# Reading a nanobody interface with the uS3 KH domain

The target is the type-2 KH domain of uS3, a protein of the small ribosomal subunit, from Chlorobium chlorochromatii. The site spans helices, an adjoining loop and a β-strand.

Target sequence: IRNYVLARLKKERAGIARINIERTTKHVKINIYAARPGAVVGRKGEEINNLSQELSRIIGKEVKIDVVEVI

Starting nanobody: QVQLQESGGGLVMTGGSLRLSCAVSGRTSNVALVAWFRQAPGKEREFVSGMNWDDGSTYSADSVKDRFTISRDKTKNTVYLQMNSLKPEDTAVYYCAANLFYSRSLRYDSDYYAYWGQGTQVTVSS

A model of the two together, with the target as the first chain:
């Protein structure tokens, strides 16, 4: 999961410090810690919304993404 | 894809009340954030009120926080905006918007919302 997320995101532009993944029987929560949250999300949130749907299909569970600003 | 449909707009006198509804449909399992924005003629779209879909916490712009209340019906996937003590400056097209992610730093910025309804007109006359 972590490597898939990093491959899909523009990590250098966004300043991604870490990705934390929390799993339950019902869902997976992904916390993306970044200096520039807007770059992770992209204009209109299109890239991150597509990633959310892709991960849900791959994992077979609901995916909850939280993009957390650091520094 | 997520689809949003607003309803409940109309004409109301100053001091009146309206309740807006936003029906959320489509692939809703990953919805993380639903918010209301508004746009008056000649002005930029501005944040009104929003809800973190995961924990149910709410947040509102200071200009409306004592008069507007956001709520939801989980069984209907519907978000409501109760608007009380309406003023002429509340006249605008009201939009429901949603994302499949949450960010406390971006939640006020309309530029980062992917899914939008068509809007519902609210007109407050004196």
């Amino acid at each position: 999961i972590r490597n898939y997320v990093l491959a899909r995101l523009k990590k250098e532009r966004a300043g991604i410090a870490r990705i934390n993944i929390e799993r339950t029987t019902k869902h997976v929560k992904i916390n993306i810690y970044a200096a520039r949250p807007g770059a992770v999300v992209g204009r209109k949130g299109e890239e991150i919304n597509n990633l959310s749907q892709e991960l849900s299909r791959i994992i077979g569970k609901e995916v909850k993404i939280d993009v957390v600003e650091v520094i | 894809q997520v689809q949003l449909q607003e309803s409940g707009g109309g004409l109301v006198m100053t001091g009146g009340s309206l309740r807006l509804s936003c029906a959320v449909s489509g692939r809703t399992s990953n919805v993380a954030l639903v918010a209301w924005f508004r746009q008056a003629p000649g002005k930029e779209r501005e944040f009104v009120s929003g809800m973190n879909w995961d924990d149910g916490s709410t947040y509102s712009a200071d200009s409306v926080k004592d008069r507007f209340t956001i709520s939801r019906d989980k069984t209907k996937n519907t978000v409501y905006l109760q608007m009380n003590s309406l003023k002429p400056e509340d006249t605008a097209v009201y939009y429901c918007a949603a994302n499949l992610f949450y960010s406390r730093s971006l939640r006020y910025d309309s530029d980062y919302y992917a899914y939008w309804g068509q809007g519902t007109q609210v007109t407050v006359s004196s």

Numbering is sequential along each chain, not by an antibody scheme. All structures and binding effects described here are computed, not measured. Each candidate adds mutations to the nanobody's running best and is compared with it.

## CDR3 along the helices and strand

What does L100G/L106R do to the starting design?

Prediction: It comes out far behind, with no reliable bound pose. The binder's Leu100 lies against target Asn49 and Gln53, and its Leu106 covers target Pro37 and Val41. Glycine removes a side chain, while arginine brings charge to a nonpolar patch. Either could be responsible.

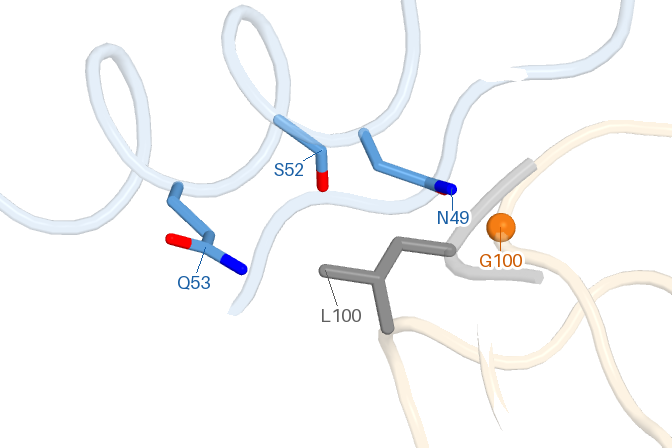
L100G beside target Asn49, Ser52 and Gln53, with the old side chain gray, the new one orange and target residues blue. Here and below, any dashes link polar atoms that lie close in one sampled model; the text follows the consensus of the predictions, so the two can differ.

How does S103D fare?

Prediction: This candidate also falls far behind and cannot be placed with confidence. The binder's Ser103 rests on target Val67 and hydrogen-bonds to its backbone. Aspartate is larger and charged, and probably cannot replace a small hydroxyl so close to the strand.

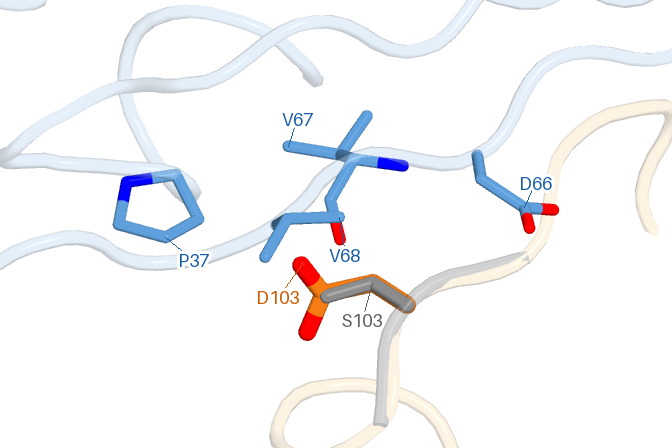
S103D with target Pro37, Asp66, Val67 and Val68.

What follows from Y112K?

Prediction: It comes out ahead and becomes the running best. The binder's tyrosine covers target Gly38, Val41 and Gly42; lysine keeps Gly38 and Val41. Elsewhere, binder Leu100 gains a backbone hydrogen bond to target Ser52, and binder Ala114 meets target Asn49. A slimmer chain that still reaches the valine may let CDR3 settle better.

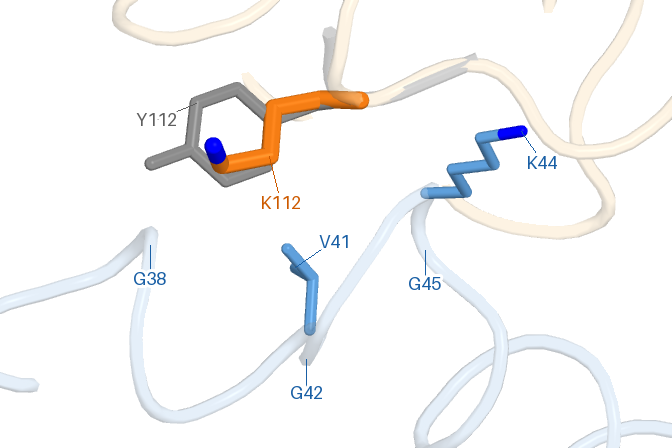
Y112K with target Gly38, Val41, Gly42, Lys44 and Gly45.

Where does L100Q/S105R stand?

Prediction: The pair lands behind. Binder Gln100 keeps the backbone hydrogen bonds and adds a bond to target Gln53, while binder Arg105 forms a salt bridge with target Glu69. However, leucine's packing against target Asn49 and Ser52 disappears, and binder Lys112 leaves target Gly38. The new polar bonds, which must compete with water, may not repay the lost packing.

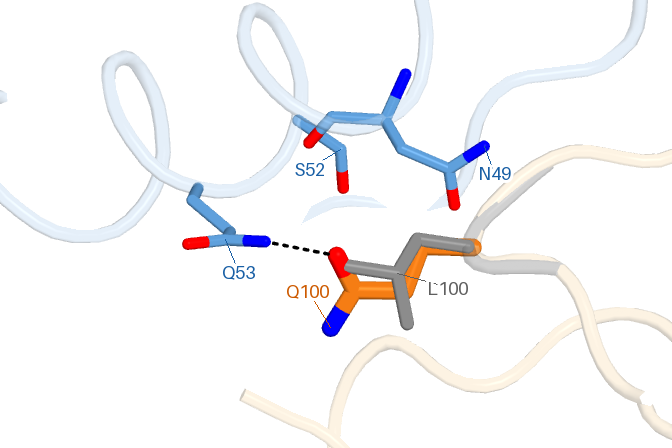
L100Q near target Asn49, Ser52 and Gln53.

What happens with N99S/F101H?

Prediction: The candidate drops far behind, and its position on the target is uncertain. Binder Asn99 hydrogen-bonds to target Asn49, and binder Phe101 nestles among target Val41, Ile48, Asn49 and Ile65. Serine may be too short for the bond, and histidine too polar for this largely hydrophobic pocket.

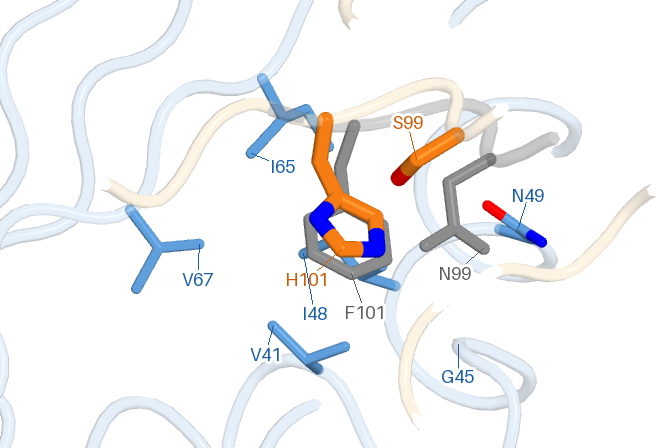
N99S/F101H with target Val41, Gly45, Ile48, Asn49, Ile65 and Val67.

## CDR1 and the middle of CDR3

How does S29D/S105Y compare?

Prediction: It comes out far behind. In CDR1, Ser29 only grazes target Glu62 and Lys64, and aspartate puts a negative charge near that glutamate. Binder Tyr105 lies against target Glu69 as serine does, but binder Ser103 loses its packing with target Val67. Repulsion and a disturbed strand contact are both plausible causes.

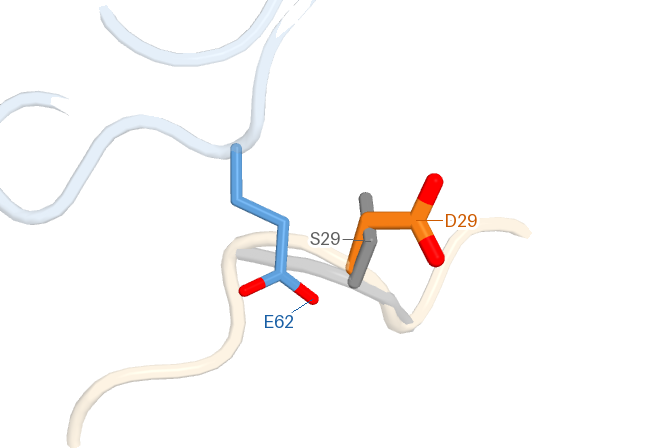
S29D next to target Glu62.

What is the effect of V31W/F101P?

Prediction: Far behind is where this pair ends up, without a dependable pose. Binder Val31 just brushes target Lys64, and tryptophan adds considerable bulk there. Proline removes the binder's aromatic ring from the pocket at target Ile48 and Ile65 and constrains the loop backbone. Their effects cannot be separated.

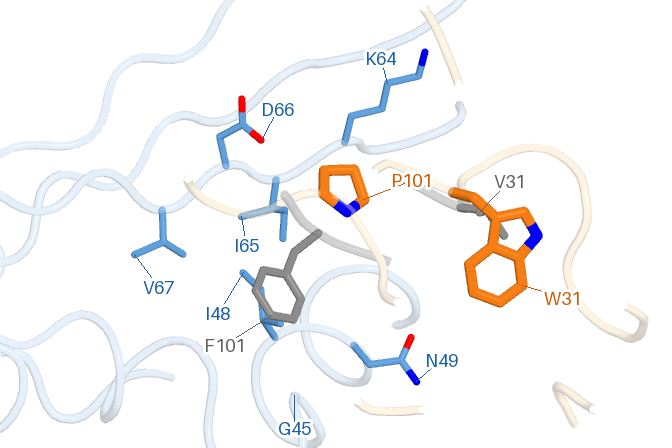
V31W/F101P with target Gly45, Ile48, Asn49, Lys64, Ile65, Asp66 and Val67.

And Y102R/Y113L?

Prediction: It trails by a wide margin, with no trustworthy complex. Binder Tyr102 pairs backbone to backbone with target Ile65 and Val67, while binder Tyr113 hardly reaches target Lys44. Neither side chain makes a substantial target contact, so the contacts leave the drop unexplained. One or both rings may support the loop's shape.

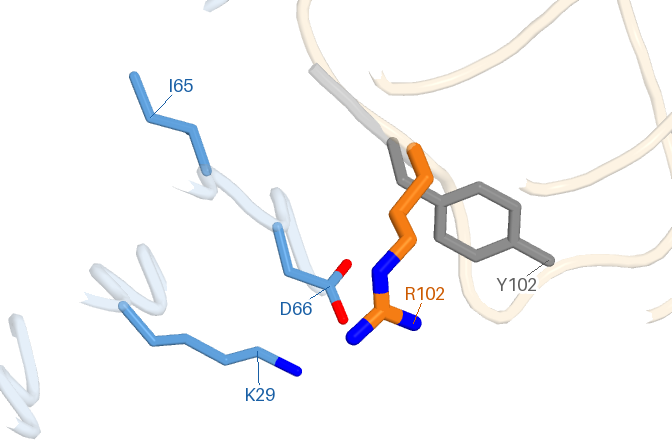
Y102R laid onto the earlier design's pose, with target Lys29, Ile65 and Asp66.

What comes of S29T/N30S?

Prediction: This candidate comes out behind. Binder Asn30 hydrogen-bonds to target Ser52 and to the backbones of Ser52 and Val63, linking helix and strand. The shorter serine merely skims target Ser52 and Ser56, and binder Thr29 stays peripheral. Binder Arg27 gains contact with target Gln53, but the lost asparagine bonds probably matter more.

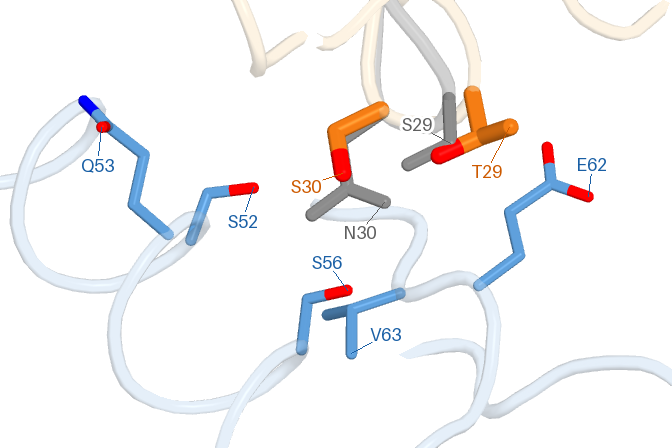
S29T/N30S with target Ser52, Gln53, Ser56, Glu62 and Val63.

How does Y102W perform?

Prediction: It comes out about level and is not carried forward. The binder's tryptophan preserves the backbone pairing with target Ile65 and Val67 and adds contact with target Asp66. The larger ring fits, with no clear benefit in this design.

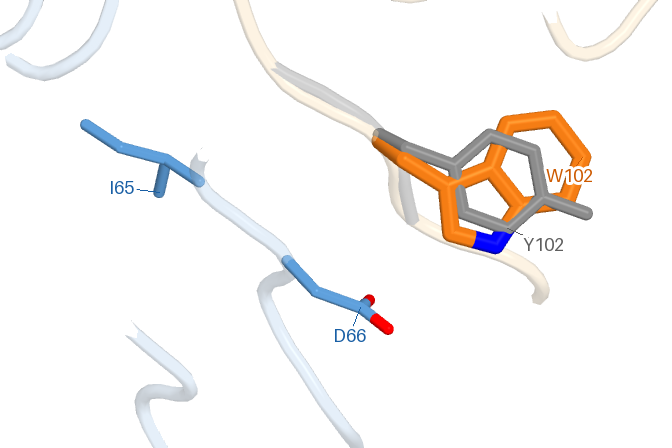
Y102W beside target Ile65 and Asp66.

What does N30G/N99R bring?

Prediction: The pair falls behind. Binder Gly30 gives up the bonds to target Ser52 and Val63, and binder Arg99 finds no lasting partner in place of target Asn49. Binder Leu100 also loses its backbone bonds and its contact with target Gln53. Binder Phe101 and Tyr102 newly touch target Gly45 and Asp66, respectively, which apparently does not make up for the broken network.

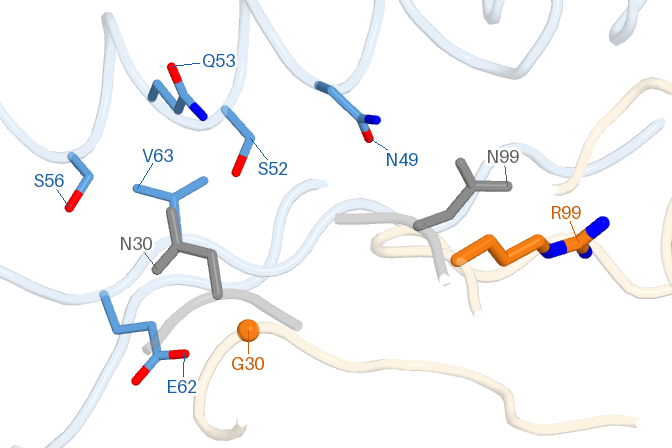
N30G/N99R with target Asn49, Ser52, Gln53, Ser56, Glu62 and Val63.

## The C-terminal stretch of CDR3

Where does Y113F/A114L place?

Prediction: It moves ahead, and both mutations join Y112K in the running best. Binder Leu114 retains alanine's backbone bond with target Lys44 and its contact with Asn49, and extends to Glu46. Binder Phe113, like tyrosine, only grazes target Lys44. Binder Ser29 gains a backbone bond to target Lys64, while binder Lys112 leaves target Gly38. Leucine's wider coverage is a plausible explanation, though neither mutation is tested alone.

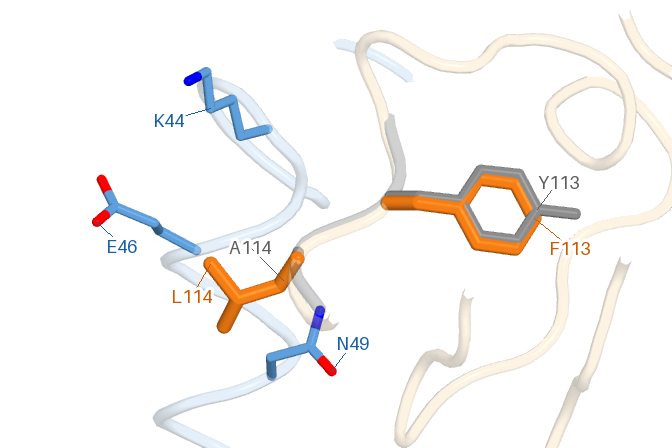
Y113F/A114L with target Lys44, Glu46 and Asn49.

What results from V31A/K112G?

Prediction: It comes out far behind. Binder Ala31 loses valine's faint touch on target Lys64. Binder Gly112 no longer covers target Val41 and only skims Lys44 and Gly45, although binder Tyr115 gains contact with target Asn49. Tyrosine and lysine both reach Val41, so uncovering it may be costly, but V31A could contribute too.

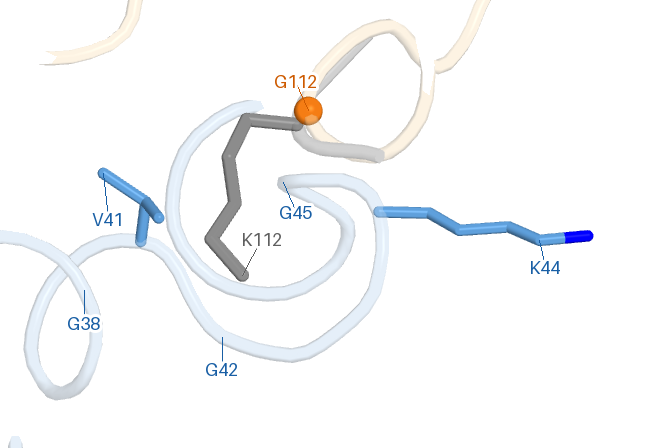
K112G with target Gly38, Val41, Gly42, Lys44 and Gly45.

How does Y115G turn out?

Prediction: This single mutation puts the candidate far behind, with no convincing pose. Binder Tyr115 hydrogen-bonds to target Gln53. Glycine removes that bond along with the ring and loosens the backbone, so the loss may involve CDR3's shape as well as the contact.

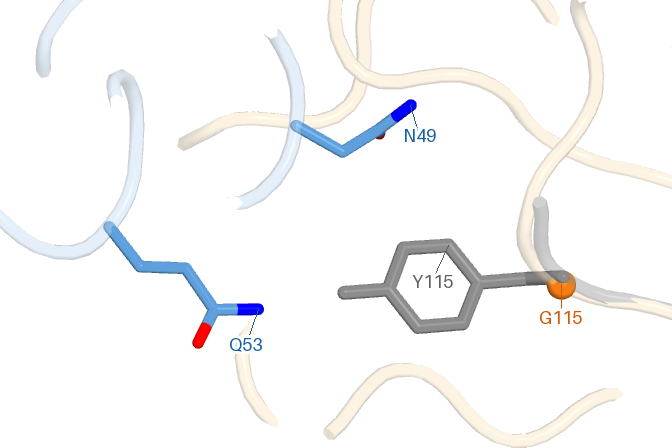
Y115G laid onto the earlier design's pose, with target Asn49 and Gln53.

## The aromatic center of CDR3

What does F101Y do?

Prediction: The candidate runs roughly even, leaving the running best unchanged. The binder's tyrosine touches the same target residues as phenylalanine: Val41, Ile48, Asn49 and Ile65. The pocket seems to accept the added hydroxyl without rewarding it.

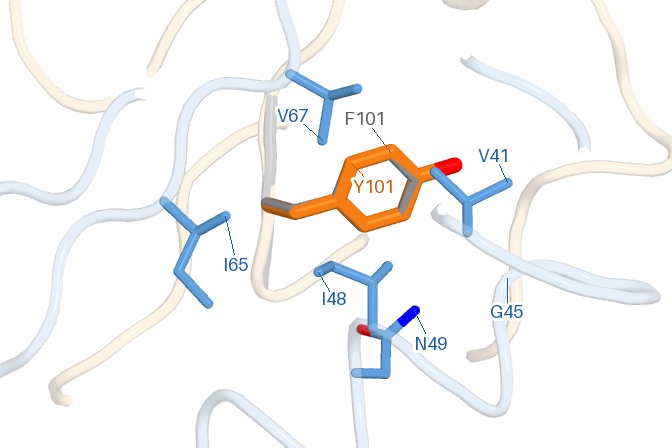
F101Y with target Val41, Gly45, Ile48, Asn49, Ile65 and Val67.

How does Y102W/D109N fare?

Prediction: It comes out ahead and becomes the running best. Binder Trp102 again keeps the strand pairing and meets target Asp66, while binder residue 109 has no stable target contact before or after. In CDR2, Asp54 gains a salt bridge with target Lys64, and binder Tyr115 meets target Asn49; binder Ser29 loses its contacts with target Glu62 and Lys64. Y102W alone is neutral in an earlier design, so the gain could reflect the removed charge, the combination or the changed background.

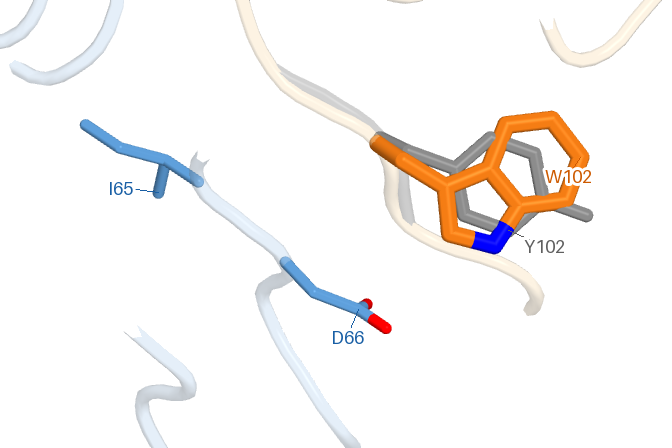
Y102W with target Ile65 and Asp66.

## The whole interface

The best design overall carries Y102W/D109N/Y112K/Y113F/A114L. It comes out far ahead of the start in the prediction, with a confidently modelled interface.

Final nanobody: QVQLQESGGGLVMTGGSLRLSCAVSGRTSNVALVAWFRQAPGKEREFVSGMNWDDGSTYSADSVKDRFTISRDKTKNTVYLQMNSLKPEDTAVYYCAANLFWSRSLRYNSDKFLYWGQGTQVTVSS

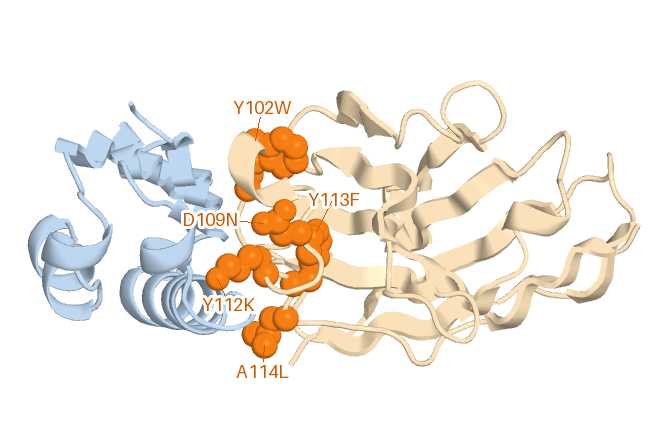
The final complex, with the target pale blue, the binder pale orange and side chains that differ from the start as orange spheres.

What does this target want from a binder? The predictions favor phenylalanine or tyrosine at binder position 101, in the pocket around target Val41, Ile48 and Ile65. Beside it, they favor an aromatic residue at 102, whose backbone pairs with the target strand, and a small serine at 103.

Along the helices, the favored designs have leucines at binder positions 100, 106 and 114, and a lysine at 112 that reaches target Val41. Binder Asn30, Asn99 and Tyr115 supply hydrogen bonds to target Ser52 and Val63, Asn49, and Gln53, respectively. Binder Asp54 complements target Lys64.

The predictions argue against aspartate at binder position 103 and glycine at 115. Less certainly, because these mutations come in pairs, they disfavor shortening binder residues 30, 100 or 112, putting histidine or proline at 101, and placing an acid near target Glu62 or arginine over target Pro37 and Val41.